# Side-chain replacements in a minibinder for a DUF2141 protein

The target is a DUF2141 domain-containing protein from Bacterioplanes sanyensis: MTKIHSAAALAVLCSAAIQAQPAAVQTTAKTTAQGTLIIQVNAAANNDGYIDISLLSNEQQFSGDATPALNCRQPVVAQQASCTFDGLKHGHYALFVYHDENDNHALDENFLGAPTEKLAISAIDLASNSSPTFDQSKFGFQAQVGQVFINLQ

The starting design is a 67-residue minibinder: MIKEIEYKGYKAYLRKTKSGNLYITIKDKKTGEEWIIYNMKDIIKEIEENNYSDDKIEEVIEEYIKQ

Predicted structure:
């Protein structure tokens, strides 16, 4: 049993975990494979509603065939919003972000099926690629702290 | 990767997406913190107009590392 349970704490049960450790292994959080990812969204159309941020880890999530790995919604202030994902495993992800101006929890579309709210997808210029794949959209996350800045389009 | 520079302990990379769109990544060499900056049409235009100069990319670093 080893190691460390610090955390154990054991109790902590409580978290505490936080510690400090040697050793290999140890600490409260295992940082070798996880980190904090902060998403900073700019250029919203106005301050109404929310910005909806989905973090997607595979093509099925990206295409809508599975629930996103993580999702965050924040009110819009100064045409911006941000969200923090703590304890995020390292790996590859895509972002799908949209400005849900009327708080209906869906990306609104016109009668031709085209979006009427601003959106952004990581690594994609929507003017030149309206049907991206997860592989075209993904970015790597391998840091203890990372930030992605993305403007709605 | 189009260009890599080092400035004040940060490495910055001007990169293209698979679709050919430019973006910047920044890494703090001391802490390992990373930034990815997408959808920079105005900044890309300025970088191109300045012939991809180090000074313009350094301004981007300063702007974004402040959070």
């Amino acid at each position: 049993m080893t190691k460390i349970h610090s955390a154990a704490a054991l109790a902590v049960l409580c978290s505490a975990a936080i510690q400090a450790q040697p050793a290999a292994v140890q600490t409260t959080a295992k940082t070798t494979a996880q980190g904090t990812l902060i998403i900073q969204v700019n250029a919203a159309a106005n301050n109404d509603g929310y910005i909806d941020i989905s973090l997607l880890s595979n093509e099925q999530q990206f295409s809508g065939d599975a629930t996103p790995a993580l999702n965050c919604r924040q009110p819009v202030v100064a045409q911006q919003a941000s969200c923090t994902f703590d304890g995020l495993k390292h790996g590859h992800y895509a972002l799908f972000v949209y400005h849900d101006e009327n708080d209906n929890h869906a990306l609104d579309e016109n009668f031709l099926g085209a979006p009427t709210e601003k959106l952004a997808i990581s690594a994609i210029d929507l003017a030149s690629n309206s049907s991206p794949t997860f592989d075209q959209s993904k970015f790597g996350f391998q840091a203890q702290v990372g930030q992605v800045f993305i403007n709605l389009q | 990767m189009i260009k890599e520079i080092e400035y004040k302990g940060y490495k910055a990379y001007l990169r293209k997406t698979k679709s050919g769109n430019l973006y910047i990544t920044i890494k703090d060499k001391k802490t390992g913190e990373e930034w990815i900056i997408y959808n920079m049409k105005d900044i890309i235009k300025e970088i191109e107009e300045n012939n991809y100069s180090d000074d313009k990319i350094e301004e981007v670093i300063e702007e974004y590392i402040k959070q």

The site centers on a target strand running from V145 to N151. Nearby lie the target's F139, a loop spanning S122 to D125, and the helical residues D135 and Q136. The binder's fourth strand, which includes positions 33 to 38, pairs with the target strand through backbone hydrogen bonds.

All structures and effects here are computed, not measured, and real binding may differ. Each variant makes replacements in the best design so far and is compared with it.

## N to T at position 21, I to R at 37, Y to D at 38 and N to A at 39

According to the structural model, these replacements greatly decrease binding. No reliable complex emerges. Charges replace the side chains covering target F149, V148 and I150, and alanine cannot keep N39's side-chain hydrogen bonds near target N151 and Q153. Any of these changes could be responsible, and the starting design stays.

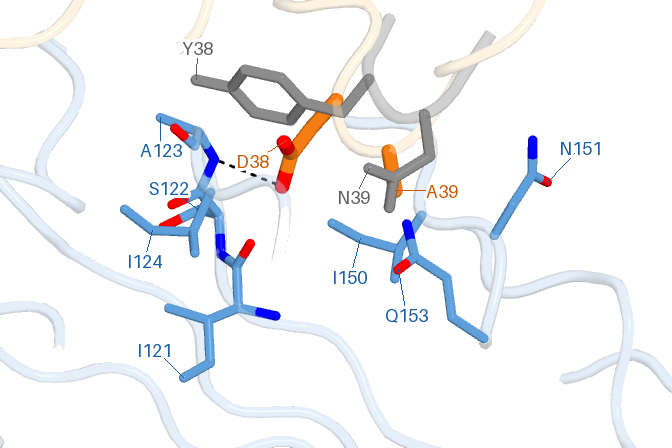
Y to D at 38 and N to A at 39 near target A123, I150 and N151, with old side chains gray, new ones orange and target residues blue. The close-ups each come from a single predicted structure, whose polar contacts are dashed; the description keeps to bonds found in a majority of the models.

## E to K at position 34 and Y to T at 38

If this pair were introduced, binding would probably be severely compromised. The binder's placement becomes uncertain. Lysine reverses the charge beside target A143, while threonine is probably too short to span target S122, A123, V148 and I150 as tyrosine does.

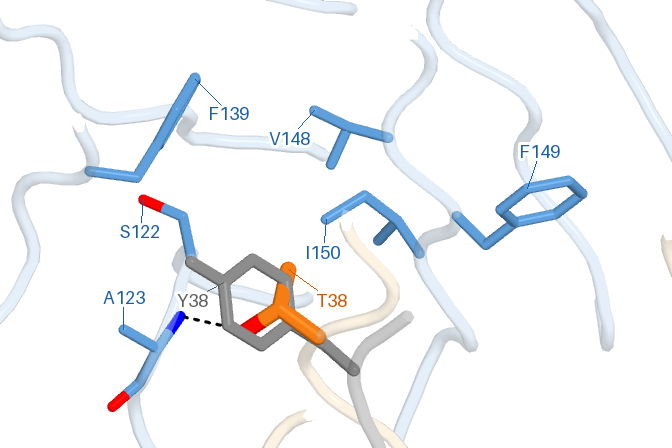
Y to T at 38 near target A123, V148 and I150.

## I to L at position 36

Against the best design so far, this variant is predicted to bind much more weakly. Isoleucine touches target F139 and V148 while its backbone pairs with Q147 and F149. With leucine the binder docks differently, touching target A123 and F139 and pairing with G140. Isoleucine's beta branch, which favors strands, may help hold the original alignment.

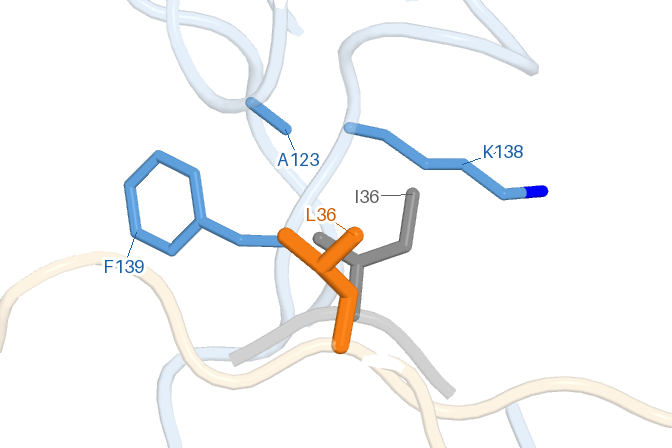
I to L at 36 near target A123, K138 and F139, with the old binder overlaid on the new pose.

## K to R at position 18 and Y to W at 38

In the prediction, this pair hurts binding badly. No dependable arrangement is found. Arginine preserves the charge that K18 holds beside target D135, while tryptophan enlarges the ring against target V148 and I150. This variant alone cannot separate their effects.

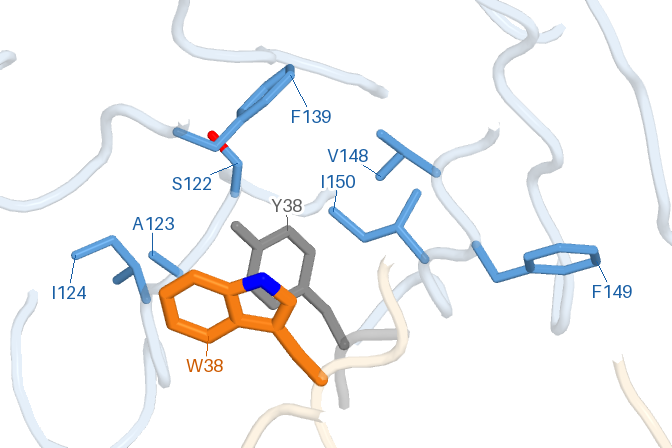
Y to W at 38 near target A123, V148 and I150, with the variant overlaid on the earlier pose.

## Y to W at position 38

The model indicates that this replacement alone sharply decreases binding. The binder again lacks a clear placement, so tryptophan suffices to explain the previous result. Its double ring may not fit between the target's A123 loop and I150.

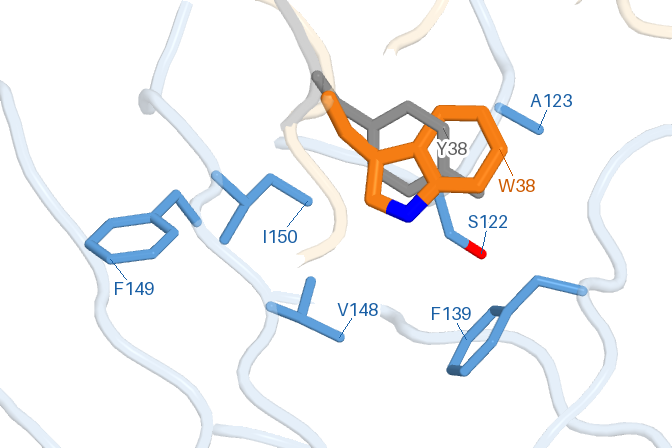
Y to W at 38 near target S122, A123, V148 and I150.

## E to R at position 33 and Y to W at 64

With these replacements, binding would probably be compromised. R33 still touches target V145 and hydrogen-bonds to Q147, W64 still meets target F149, and binder M40 now reaches target N151. These contacts do not explain the decline.

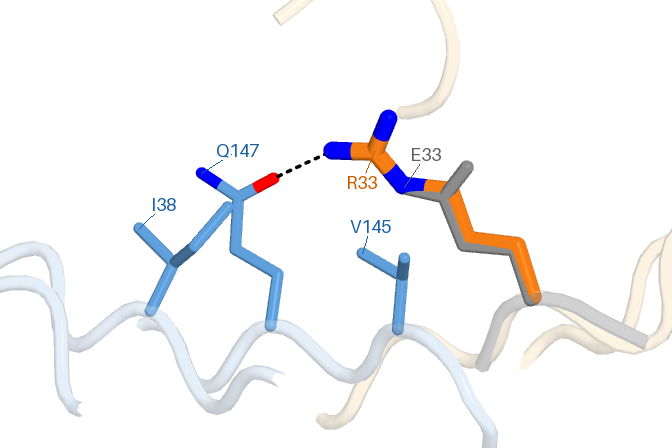
E to R at 33 near target I38, V145 and Q147.

## K to R at position 18 and I to Y at 37

This variant is expected to bind far more weakly than the best design so far. Its docking is unresolved. Tyrosine brings a ring and a polar hydroxyl where isoleucine meets target F149, but the arginine beside target D135 could also be responsible.

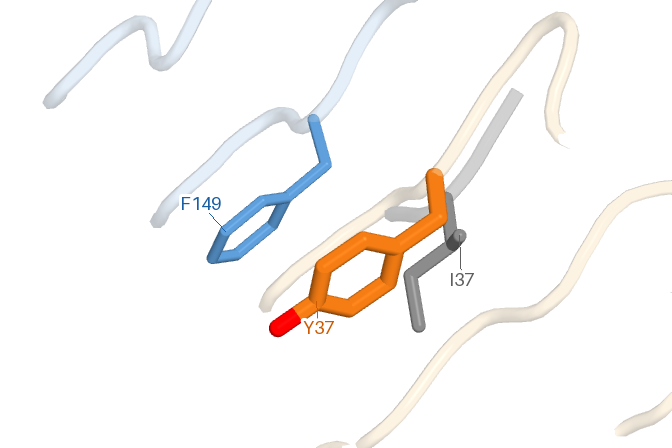
I to Y at 37 near target F149, with the variant overlaid on the earlier pose.

## N to D at position 21 and Q to V at 67

Computed binding is helped by this pair. N21 rests against target D125, and aspartate puts a like charge there. Q67 only grazes target Q147, and valine makes no lasting contact. Binder W35 gains contact with target F149, while binder K18 approaches the similarly charged target K138. Neighboring like charges usually repel, so the gain has no clear explanation. Both replacements are carried forward.

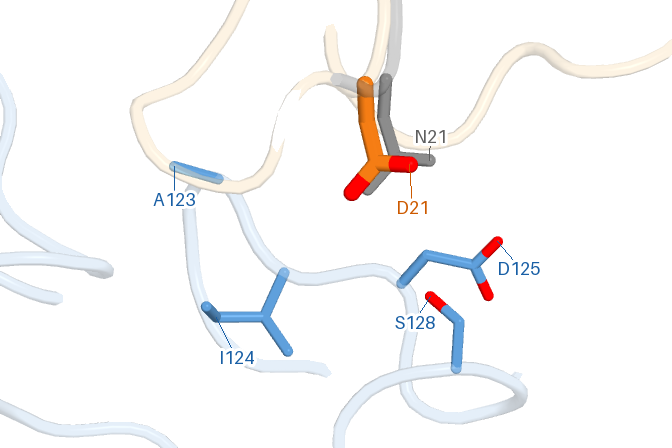
N to D at 21 near target I124, D125 and S128.

## K to P at position 18, D to E at 21, E to V at 34 and N to K at 39

The structural model has these replacements greatly decreasing binding. It settles on no complex. Proline constrains the loop beside target D135 and Q136, glutamate lengthens the acid near D125, valine alters the contact with A143, and lysine removes the amide serving N151 and Q153. Their shares are unknown.

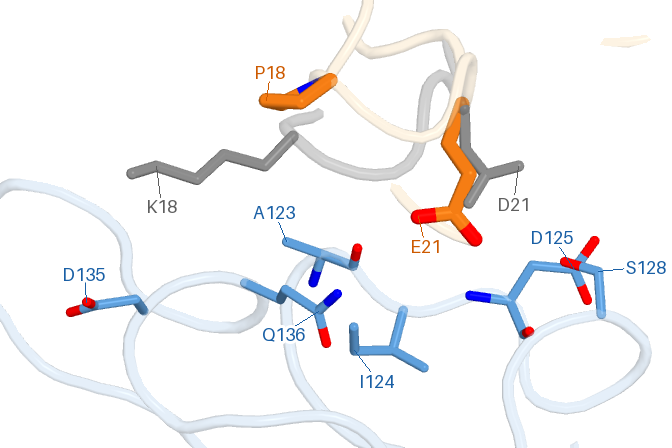
K to P at 18 and D to E at 21 near target D125, D135 and Q136, with the variant overlaid on the earlier pose.

## T to S at position 17, S to A at 19, E to L at 34 and Y to F at 38

If these replacements were made, binding would probably improve. F38 keeps tyrosine's contacts and adds target F139, suggesting a good fit in nonpolar surroundings. S17 adds a hydrogen bond to the backbone of target A123, A19 settles against target Q136, and L34 preserves the strand pairing.

Binder D21 now hydrogen-bonds to the backbone of target D125, although binder E33 loses its bond to target Q147 and binder W35 leaves Q147 and F149. No single replacement can take the credit, and all are kept.

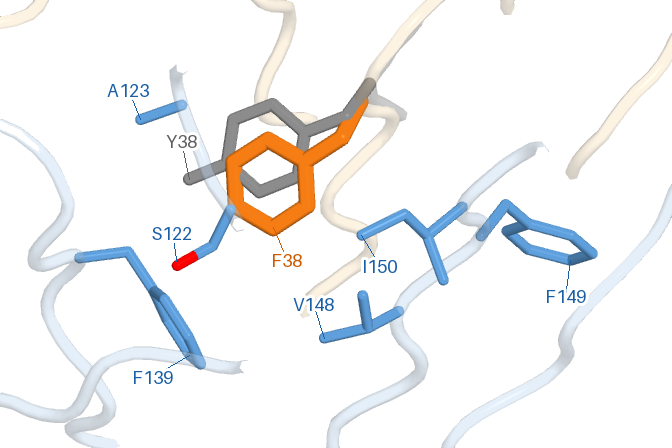
Y to F at 38 near target A123, F139, V148 and I150.

## F to M at position 38 and Y to E at 64

Next to the best design so far, predicted binding is much weaker. No trustworthy placement remains. A flexible chain replaces the ring beside target F139, and a charge replaces the ring against target F149. Either could undo the nonpolar fit.

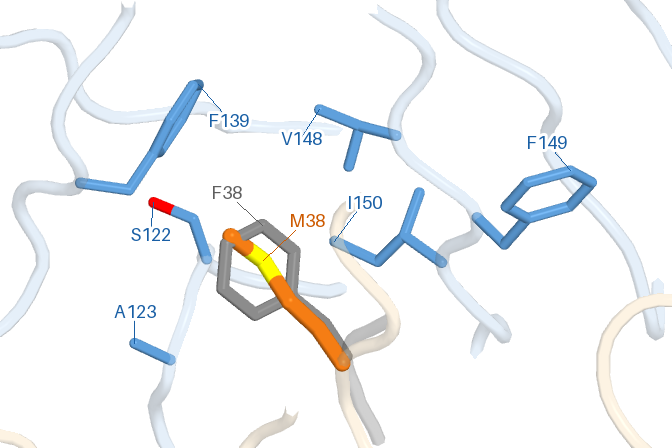
F to M at 38 near target F139, V148 and I150.

## F to Y at position 38

This reversal hurts modelled binding considerably. Tyrosine keeps the strand pairing but loses target F139. Binder K18, Y23 and L34 also lose target D135, A123 and A143, respectively, though binder W35 regains Q147. Only a hydroxyl is added, suggesting that this version of the interface accommodates it poorly.

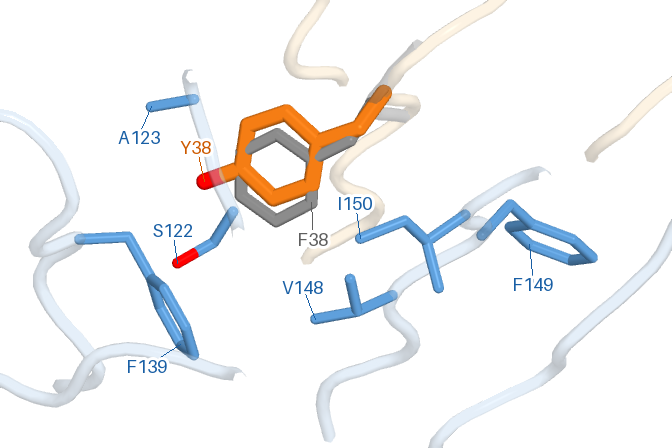
F to Y at 38 near target A123, F139 and I150.

## E to K at position 33

According to the model, this replacement leaves binding essentially unaffected. Both side chains touch target V145, probably through their carbon segments, so charge seems to matter little here. Glutamate stays.

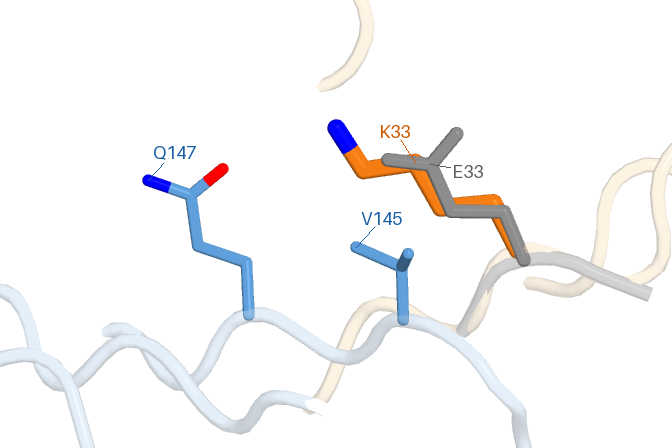
E to K at 33 near target V145 and Q147.

## I to F at position 37

With this replacement, binding would probably be improved. Both residues lie against target F149, but phenylalanine plausibly offers that ring a broader nonpolar face, without the hydroxyl of the tyrosine tried earlier. F37 is carried forward.

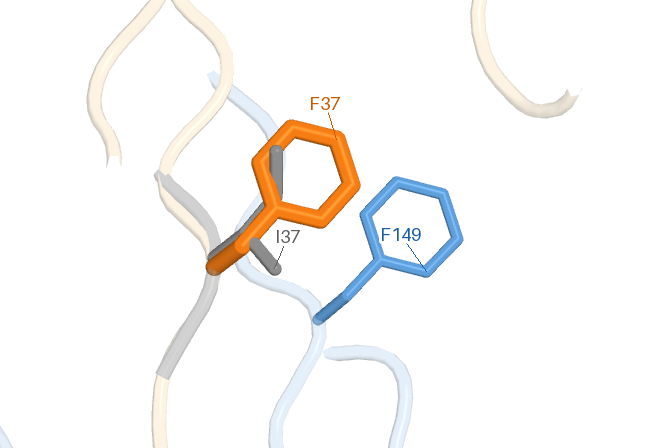
I to F at 37 beside target F149.

## A to L at position 12

Relative to the best design so far, computed binding is far weaker. Neither residue keeps contact with the target. Yet binder D21 loses its hydrogen bond to target S128, binder N39 loses its bond to the N151 backbone, and binder W35 meets target F149 in place of Y64. The extra bulk may disturb the binder's own fold.

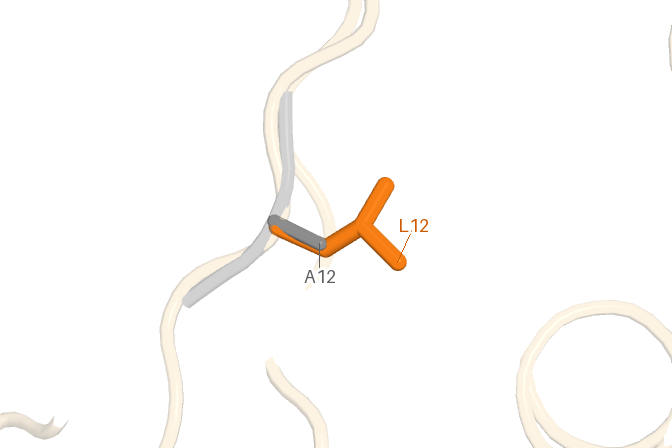
A to L at 12, with no target residue close enough to be drawn.

## K to N at position 18 and I to S at 36

The prediction is that this pair hurts binding. N18 gains hydrogen bonds to target D135. S36 keeps the backbone pairing but loses isoleucine's contact with target F139 and V148. The lost nonpolar contact may outweigh the new bonds, though the replacements are not separated.

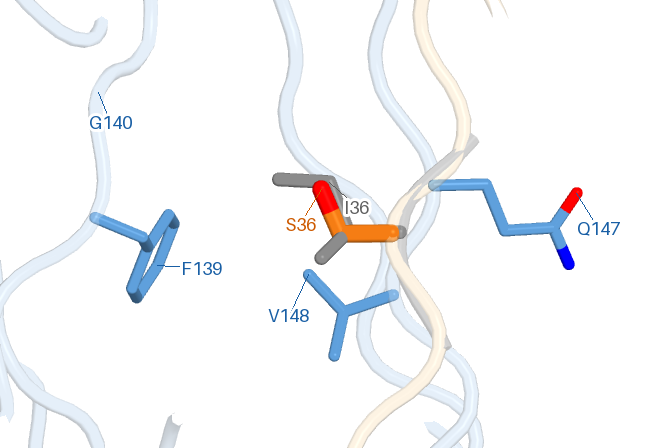
I to S at 36 near target F139, Q147 and V148.

## L to E at position 14 and N to D at 39

The model shows these replacements steeply decreasing binding. D39 touches target F149 and N151 but loses Q153 and the hydrogen bond to the N151 backbone, probably because aspartate lacks asparagine's donor group. Position 14 has no steady target contact, so a charge there may unsettle the fold. Binder D21 and Y64 also lose target S128 and F149, respectively.

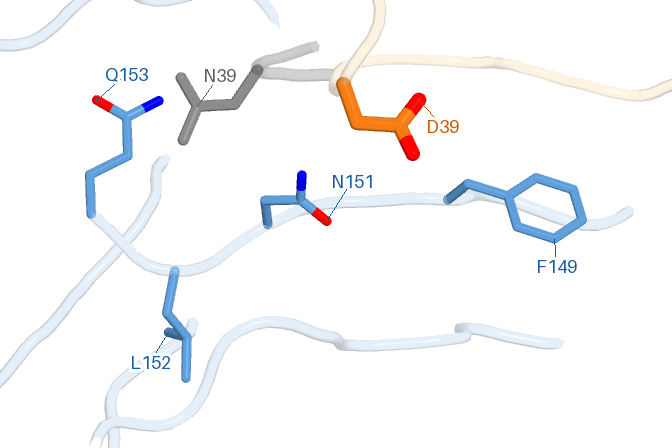
N to D at 39 near target F149, N151 and Q153.

## A to R at position 19 and F to L at 37

If this pair were introduced, binding would probably suffer greatly. R19 hydrogen-bonds to target Q136, but binder K18 loses D135 and Q136, and binder D21 loses S128. L37 still touches target F149, now joined by binder M40. Arginine may crowd the loop, or leucine may cover F149 less well.

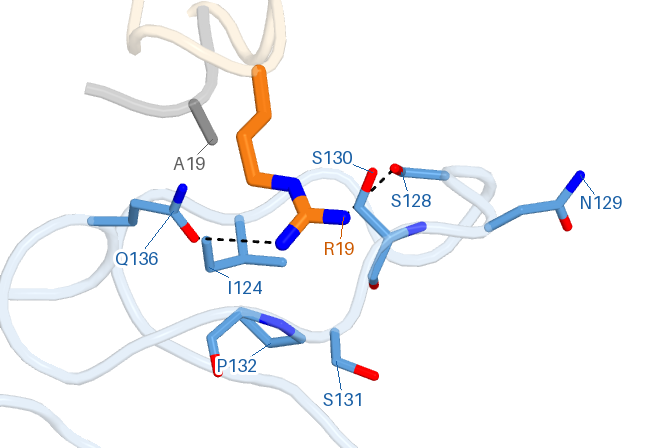
A to R at 19 near target S128, N129 and Q136.

## A to Q at position 19, D to S at 21, F to D at 37 and F to Y at 38

Compared with the best design so far, expected binding is much weaker. No credible complex is found. Tyrosine at 38 is already unfavorable alone. In addition, aspartate puts a charge by target F149, glutamine adds bulk near Q136, and serine shortens the side chain reaching S128.

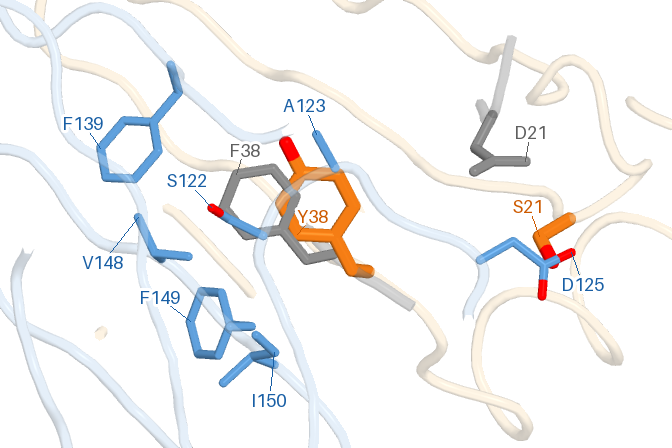
F to Y at 38 and D to S at 21 near target A123, D125 and F139.

## The final design

The best design overall is the variant with I to F at position 37: MIKEIEYKGYKAYLRKSKAGDLYITIKDKKTGELWIFFNMKDIIKEIEENNYSDDKIEEVIEEYIKV

It also carries S17, A19, D21, L34, F38 and V67. It is predicted to bind far better than the start, with a confidently modelled interface.

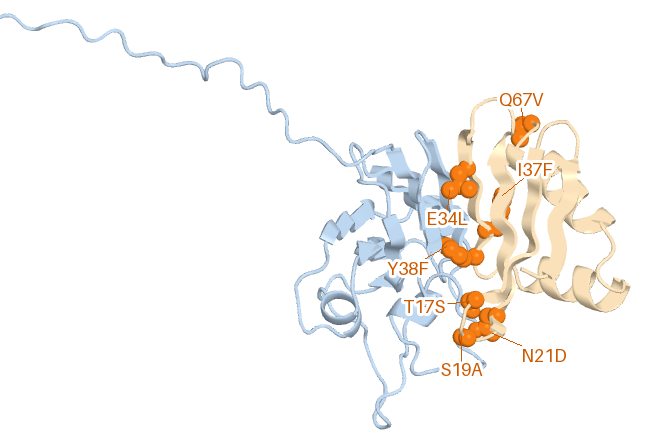
The final complex, with the target pale blue, the binder pale orange and side chains that differ from the start as orange spheres.

## What this target wants from a binder

The predictions favor a binder strand paired through positions 34, 36 and 38 with target V145, Q147 and F149. Its side chains should be nonpolar and closely fitted: isoleucine at 36 against target F139 and V148, phenylalanine at 37 against F149, and phenylalanine at 38 among A123, F139, V148 and I150. Binder Y64 also covers target F149.

Around this core, the favored design has small residues at 17 and 19, aspartate at 21 bonding with the target's D125 loop, and asparagine at 39 bonding with target N151. These preferences are less certain because they come from combined replacements. Position 33 accepts glutamate or lysine.

The predictions argue against leucine at 36, tryptophan or tyrosine at 38, and added bulk at 12, even though that position lies outside the interface. Charges at 37 or 38 appear only in combined variants with much weaker predicted binding, so they too are best avoided.